The site on this GntR family transcriptional regulator from Vagococcus poses a problem of mixed chemistry. Its largely helical surface sets hydrophobic side chains among charges and amides, so a binder has to cover the former without stranding the latter away from water or a partner.

The target sequence: MNLIIRNGPVPIYEQIYQQIKQQIMDGSLMPNQELPSIRALAKELNISVITIKKAYELLNNNDLTYSVPGKGNYVAEIDIAFQKKEVVQYIEEQLTELEQLAQTHDLSLQDIFTRRNQND

The starting binder, a nanobody: EVQLVESGGGLVQPGGSLRLSCVGSGRLFRFFSVGWYRQAPGQEPEFLARINTRGKTKYADSVKGRFTISRDLAKSTVYLQMDYLKPEDTAVYYCNANMWFLDLEAWGQGTQVTVSS

Co-folded model of the target and the binder:
Amino acid sequence: MNLIIRNGPVPIYEQIYQQIKQQIMDGSLMPNQELPSIRALAKELNISVITIKKAYELLNNNDLTYSVPGKGNYVAEIDIAFQKKEVVQYIEEQLTELEQLAQTHDLSLQDIFTRRNQND
Amino acid sequence: EVQLVESGGGLVQPGGSLRLSCVGSGRLFRFFSVGWYRQAPGQEPEFLARINTRGKTKYADSVKGRFTISRDLAKSTVYLQMDYLKPEDTAVYYCNANMWFLDLEAWGQGTQVTVSS
């Protein structure tokens, strides 16, 4: 895990949160991978334990990580495929409703899509 | 994109109740996990509660038993019912929404809650 902390208007805990989140989302930190302990990361970065704890709590509260009492903090298993499937199903339901509306008015939804993609 | 608008804040006596609302924009809001945070002057933000897309809830120990998060998908609204309010609950209350599949996160602008005699 590689963190770069900058001086500036963004709070340190938020910088830590965003960088760990980004590494979880791009796969650099793998599901169920153990994060450094709060104390170890605080020492490595020369940052207070309170600040690291706050960043780790924000990750946990947003379901990006989970804690195991007495063991540590771990990258959560985010089911992106399931979340994508749910969003796709919702979109397909909306398209079905639009197809029914089009048919009610003797219109073709497919022709409408084709016309939109070809118009400049 | 998702925009969040909090409401329901105000002045209330100790022991009283308030219900905060977080209204989300956009058709995909139903797929967002939504949480509540608060921040008192000079303090760091504090997590309060979160409800996921399947209705599962999580609470901070400091508010468990007094606060209840709930969701009305038809109204695109997440509620925070706050009971037995104490002066220590005085803060600006923020809602937060995320959907990691699309790497989306949003915060509202906040609503003031003041618990005072």

Numbering runs sequentially along each chain and follows no antibody scheme. All structures and binding outcomes here were computed, not measured.

The first variant put tyrosine in place of Arg54 in the binder's CDR2, and predicted binding was weaker. Arginine had rested against the target's Phe82. The variant could not be placed reliably, so its contacts offered no explanation.

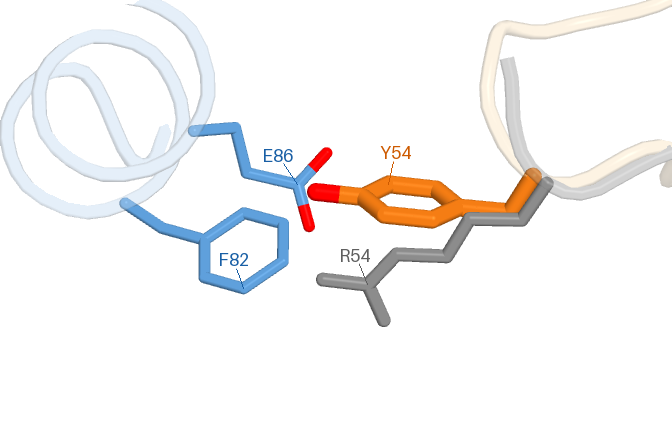
Tyrosine (orange) in place of Arg54 (gray), laid onto the earlier pose beside target Phe82 and Glu86 (blue). Each close-up shows one of several predicted models, with close polar atoms joined by dashes; the text goes by what most predictions agree on, which may be fewer bonds.

The starting design was next given serine in place of Arg54, with essentially no net effect on modelled binding. Serine gave up the contact with target Phe82 and found no lasting substitute. That contact therefore seemed dispensable, and tyrosine's trouble may have lain in its bulky ring. Arginine stayed.

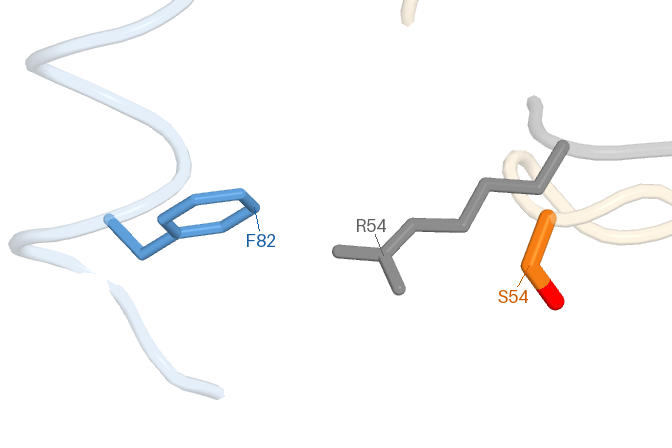
Serine in place of Arg54, beside target Phe82.

With lysine in place of Arg30 and serine in place of Lys58, predicted recognition was poorer than in the running best. Arg30, in CDR1, had no regular partner, whereas Lys58, in CDR2, had hydrogen-bonded to the target's Asn60 backbone and paired with its Asp63. Losing Lys58 was the likelier cause, but the replacements came together and the pose was uncertain.

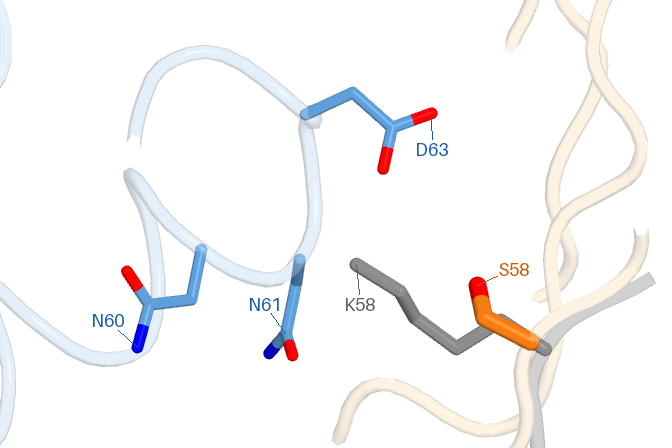
Serine in place of Lys58, near target Asn60, Asn61 and Asp63.

The variant with aspartate in place of Glu105, in CDR3, was predicted to engage the target less strongly than the running best. Glutamate had formed a salt bridge with target Lys21. Aspartate keeps the charge but is a methylene shorter, so reach may have mattered, though no dependable pose emerged to show it.

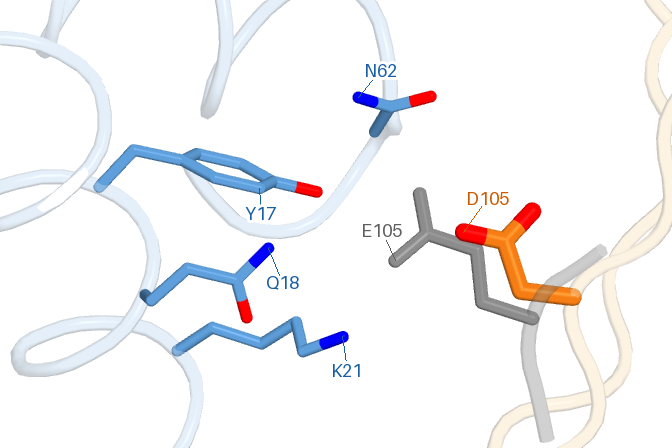
Aspartate in place of Glu105, near target Tyr17, Gln18, Lys21 and Asn62.

Leucine in place of Phe101, also in CDR3, moved predicted binding upward. Phenylalanine had lain against target Gln83, Lys84 and Val87, its backbone hydrogen-bonded to Gln83; leucine met Met25, Gln83 and Val87. The whole binder shifted, bringing CDR1 onto target Glu93 and giving up framework contacts with target Lys54 and Leu58. The gain may have owed more to this reseating than to leucine's own packing. This variant became the running best.

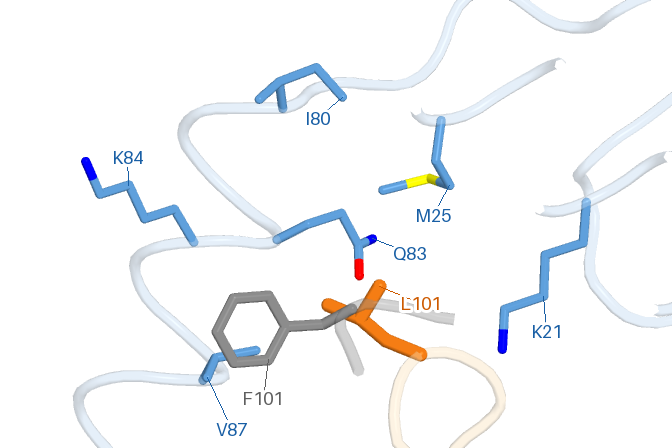
Leucine in place of Phe101, among target Met25, Gln83, Lys84 and Val87.

Glutamine in place of Arg54, together with arginine in place of Trp100, was expected to weaken binding. Glutamine still touched target Phe82 but lacked the salt bridge to Asp79 that Arg54 made in the shifted pose. In CDR3, Trp100 had spread across target Lys21, Met25, Asn62, Leu64 and Gln83; arginine kept only the Asn62 contact and a backbone hydrogen bond to Lys21. A positive charge probably suited this partly hydrophobic, lysine-flanked patch poorly, although neither replacement was tested alone.

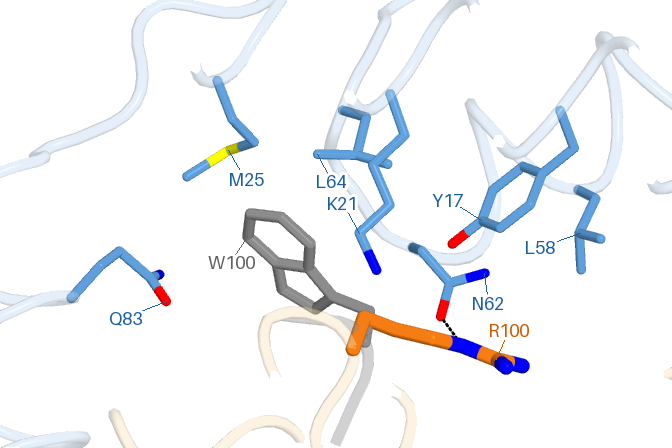
Arginine in place of Trp100, among target Lys21, Met25, Asn62, Leu64 and Gln83.

The binder then received isoleucine in place of Leu102, and computed binding was enhanced. Leucine had touched target Tyr90, while isoleucine reached both Tyr90 and Val87, and its CDR3 neighbour Leu101 picked up target Lys84. Moving the branch nearer the backbone apparently fitted the loop better to this helix. The replacement was carried forward.

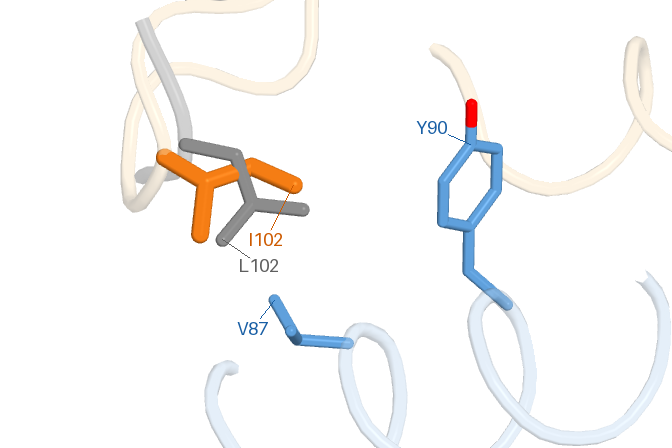
Isoleucine in place of Leu102, beside target Val87 and Tyr90.

With glutamine in place of Leu28 and leucine in place of Asn98, modelled recognition improved over the running best. In CDR1, Leu28 had contacted target Tyr90, Glu93 and Gln94, of which glutamine retained only Tyr90. In CDR3, position 98 exchanged a hydrogen bond to target Asn62 for packing against it, and the binder's Lys58 gained a hydrogen bond to the target's Thr65 backbone. The credit could not be divided, and both replacements were kept.

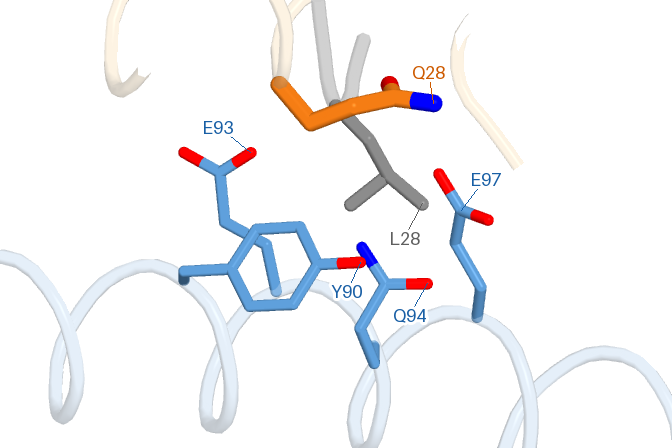
Glutamine in place of Leu28, near target Tyr90, Glu93, Gln94 and Glu97.

The variant with leucine in place of Trp100 and threonine in place of Asp103 was predicted to engage the target far less strongly. Leucine still met target Lys21, Met25 and Leu64 but fell short of Ile78 and Gln83. Asp103, also in CDR3, had made a hydrogen bond to target Gln18 and a salt bridge to Lys21, where threonine offered only a hydrogen bond to Lys21. The smaller hydrophobic surface, the missing charge or both could have been responsible.

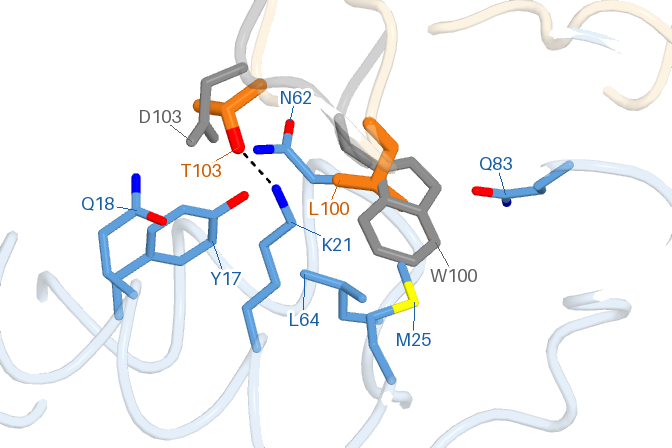
Leucine in place of Trp100 and threonine in place of Asp103, near target Gln18, Lys21, Met25, Leu64 and Gln83.

Lysine in place of Arg54 with glycine in place of Asp103 sent predicted binding sharply downward. Lysine held on to target Phe82 and added a salt bridge to Asp79, but glycine merely grazed target Lys21 and lost the bond to Gln18. Glycine can also loosen a loop. This variant and the previous one both lacked the Asp103 carboxylate, which implicated it without isolating it.

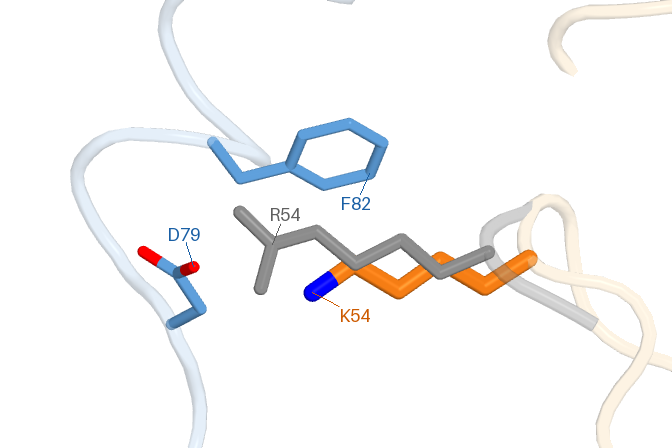
Lysine in place of Arg54, beside target Asp79 and Phe82.

Serine in place of Leu98 made binding weaker in the prediction. The small side chain scarcely reached target Asn62, which leucine had leaned on, and the binder's Arg50 and Lys58 lost their hydrogen bonds to the target backbone at Asn61 and Thr65. Leucine may have helped hold CDR2 in register there.

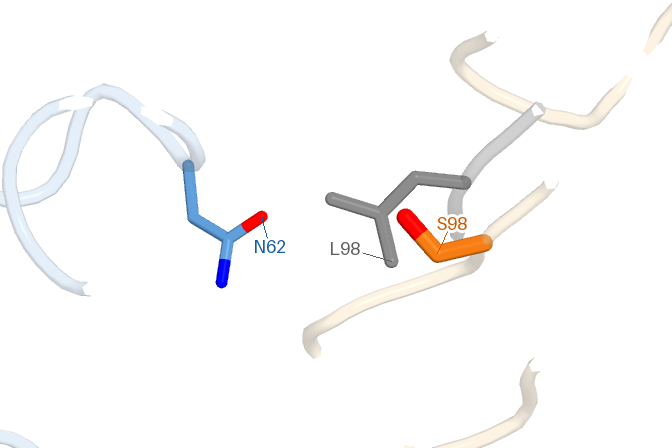
Serine in place of Leu98, beside target Asn62.

The running best was given tryptophan in place of Met99, in CDR3, and modelled binding was severely impaired. Tryptophan kept methionine's contacts with target Val87 and Tyr90 and added Glu86. However, the binder's Phe31 left target Glu93, its Phe32 left Tyr90, and its Arg50 lost the bond to Asn61. The rigid indole probably crowded a spot where flexible methionine had fitted.

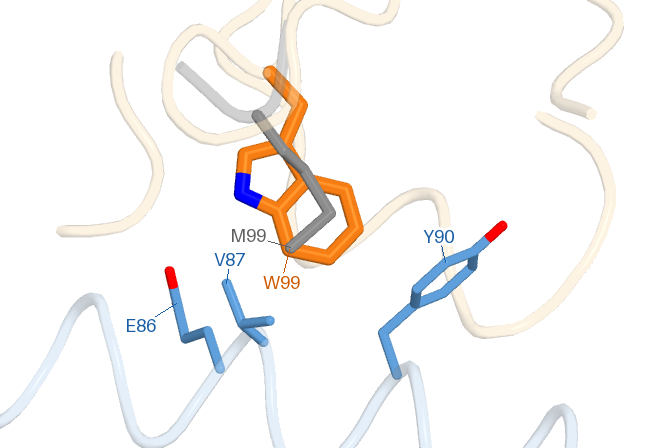
Tryptophan in place of Met99, near target Glu86, Val87 and Tyr90.

With proline in place of Thr53, in CDR2, predicted recognition was far poorer than in the running best. Both residues lay against target Glu86, but only threonine hydrogen-bonded to it. Proline has neither a hydroxyl nor a backbone NH to offer a carboxylate, and its ring may also have strained the loop.

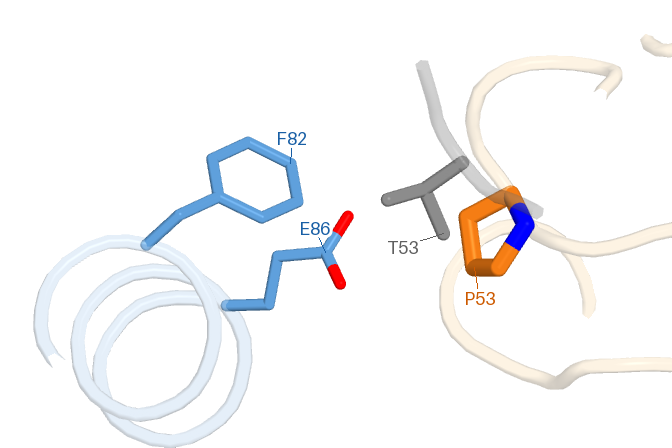
Proline in place of Thr53, beside target Phe82 and Glu86.

The variant with phenylalanine in place of Leu101, restoring the original residue, was computed to engage the target about as strongly as the running best. The ring covered target Met25, Gln83, Lys84 and Val87 as leucine had, adding Ile80 but losing the backbone hydrogen bond to Lys21. Leucine's earlier advantage thus seemed to depend on its surroundings, which had since changed. Leucine was retained.

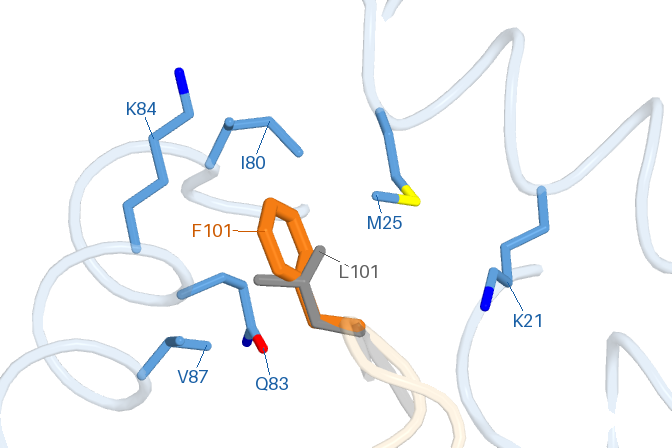
Phenylalanine in place of Leu101, among target Met25, Ile80, Gln83, Lys84 and Val87.

Isoleucine in place of Leu98 moved predicted binding downward. Like serine, it hardly met target Asn62, and the same CDR2 hydrogen bonds to the target backbone disappeared. Since these isomers are similarly hydrophobic, the position appeared to depend on leucine's shape.

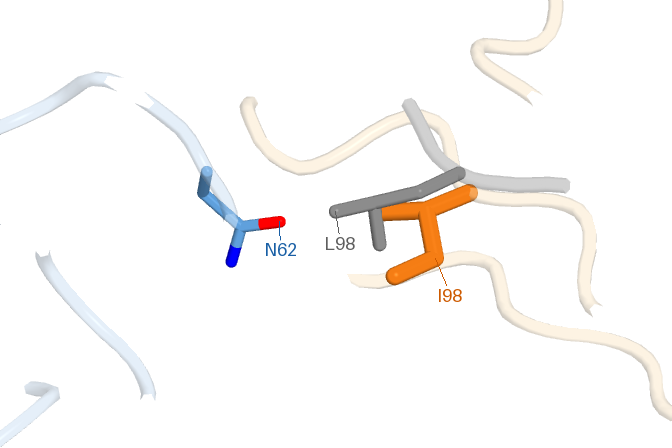
Isoleucine in place of Leu98, beside target Asn62.

Phenylalanine in place of Leu104, in CDR3, was expected to make binding much weaker. Leucine had sat against target Tyr90, whereas the ring found no stable contact. Despite some new contacts elsewhere, the binder's Phe32 also came off Tyr90, and its framework Phe47 off target Asn61. The larger side chain presumably did not fit and disturbed the surrounding packing.

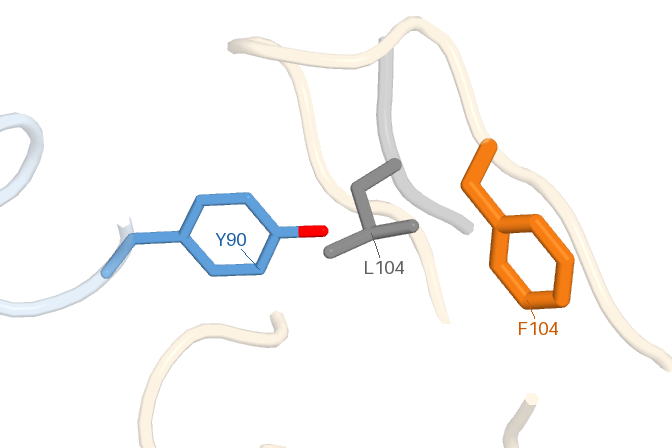
Phenylalanine in place of Leu104, near target Tyr90.

When the binder took leucine in place of Lys58, modelled binding was impaired. Lysine had hydrogen-bonded to target Asn60 and Thr65 and formed a salt bridge with Asp63; leucine simply rested on Asn61. As the earlier serine variant had suggested, this cluster of carbonyls and a carboxylate seemed to call for a positively charged donor.

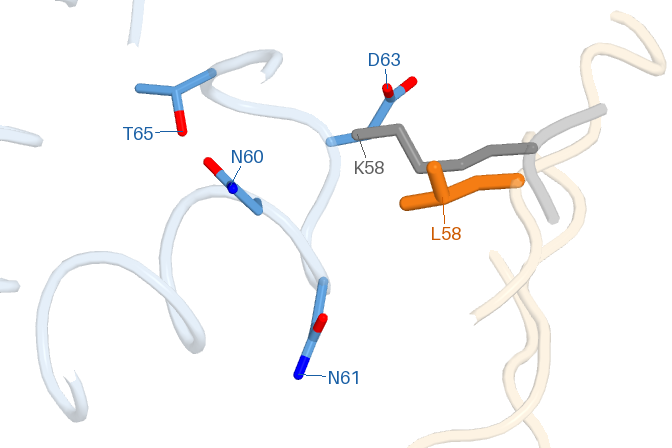
Leucine in place of Lys58, near target Asn60, Asn61, Asp63 and Thr65.

The best design overall carried glutamine in place of Leu28, leucine in place of Asn98, leucine in place of Phe101 and isoleucine in place of Leu102. Its predicted binding was far better than that of the starting design, and its interface was modelled with confidence.

Its sequence: EVQLVESGGGLVQPGGSLRLSCVGSGRQFRFFSVGWYRQAPGQEPEFLARINTRGKTKYADSVKGRFTISRDLAKSTVYLQMDYLKPEDTAVYYCNALMWLIDLEAWGQGTQVTVSS

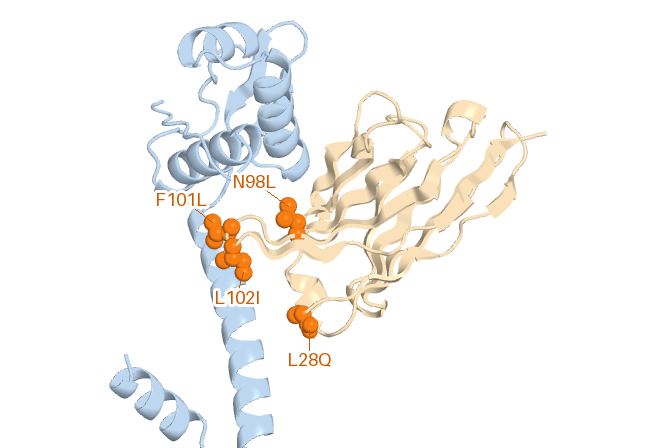
The final complex, with the target pale blue, the binder pale orange and the side chains that differ from the start as orange spheres.

Taken together, the predictions favored a closely fitted hydrophobic CDR3. That meant leucine at 98 against target Asn62, tryptophan at 100 across Met25 and Leu64, and leucine or phenylalanine at 101 between Met25 and Val87. The target's Val87 and Tyr90 were best served by the binder's nonaromatic Met99, Ile102 and Leu104, with its Phe31 and Phe32 alongside. Around this core, the favored polar partners were a hydrogen-bond donor at 53 for target Glu86, lysine at 58 for Asp63 and the nearby backbone, and aspartate at 103 for Lys21, with glutamate kept at 105. They argued against aromatic bulk at binder positions 54, 99 and 104, proline at 53, a small or beta-branched residue at 98, and removing the charge at 58 or, probably, 103.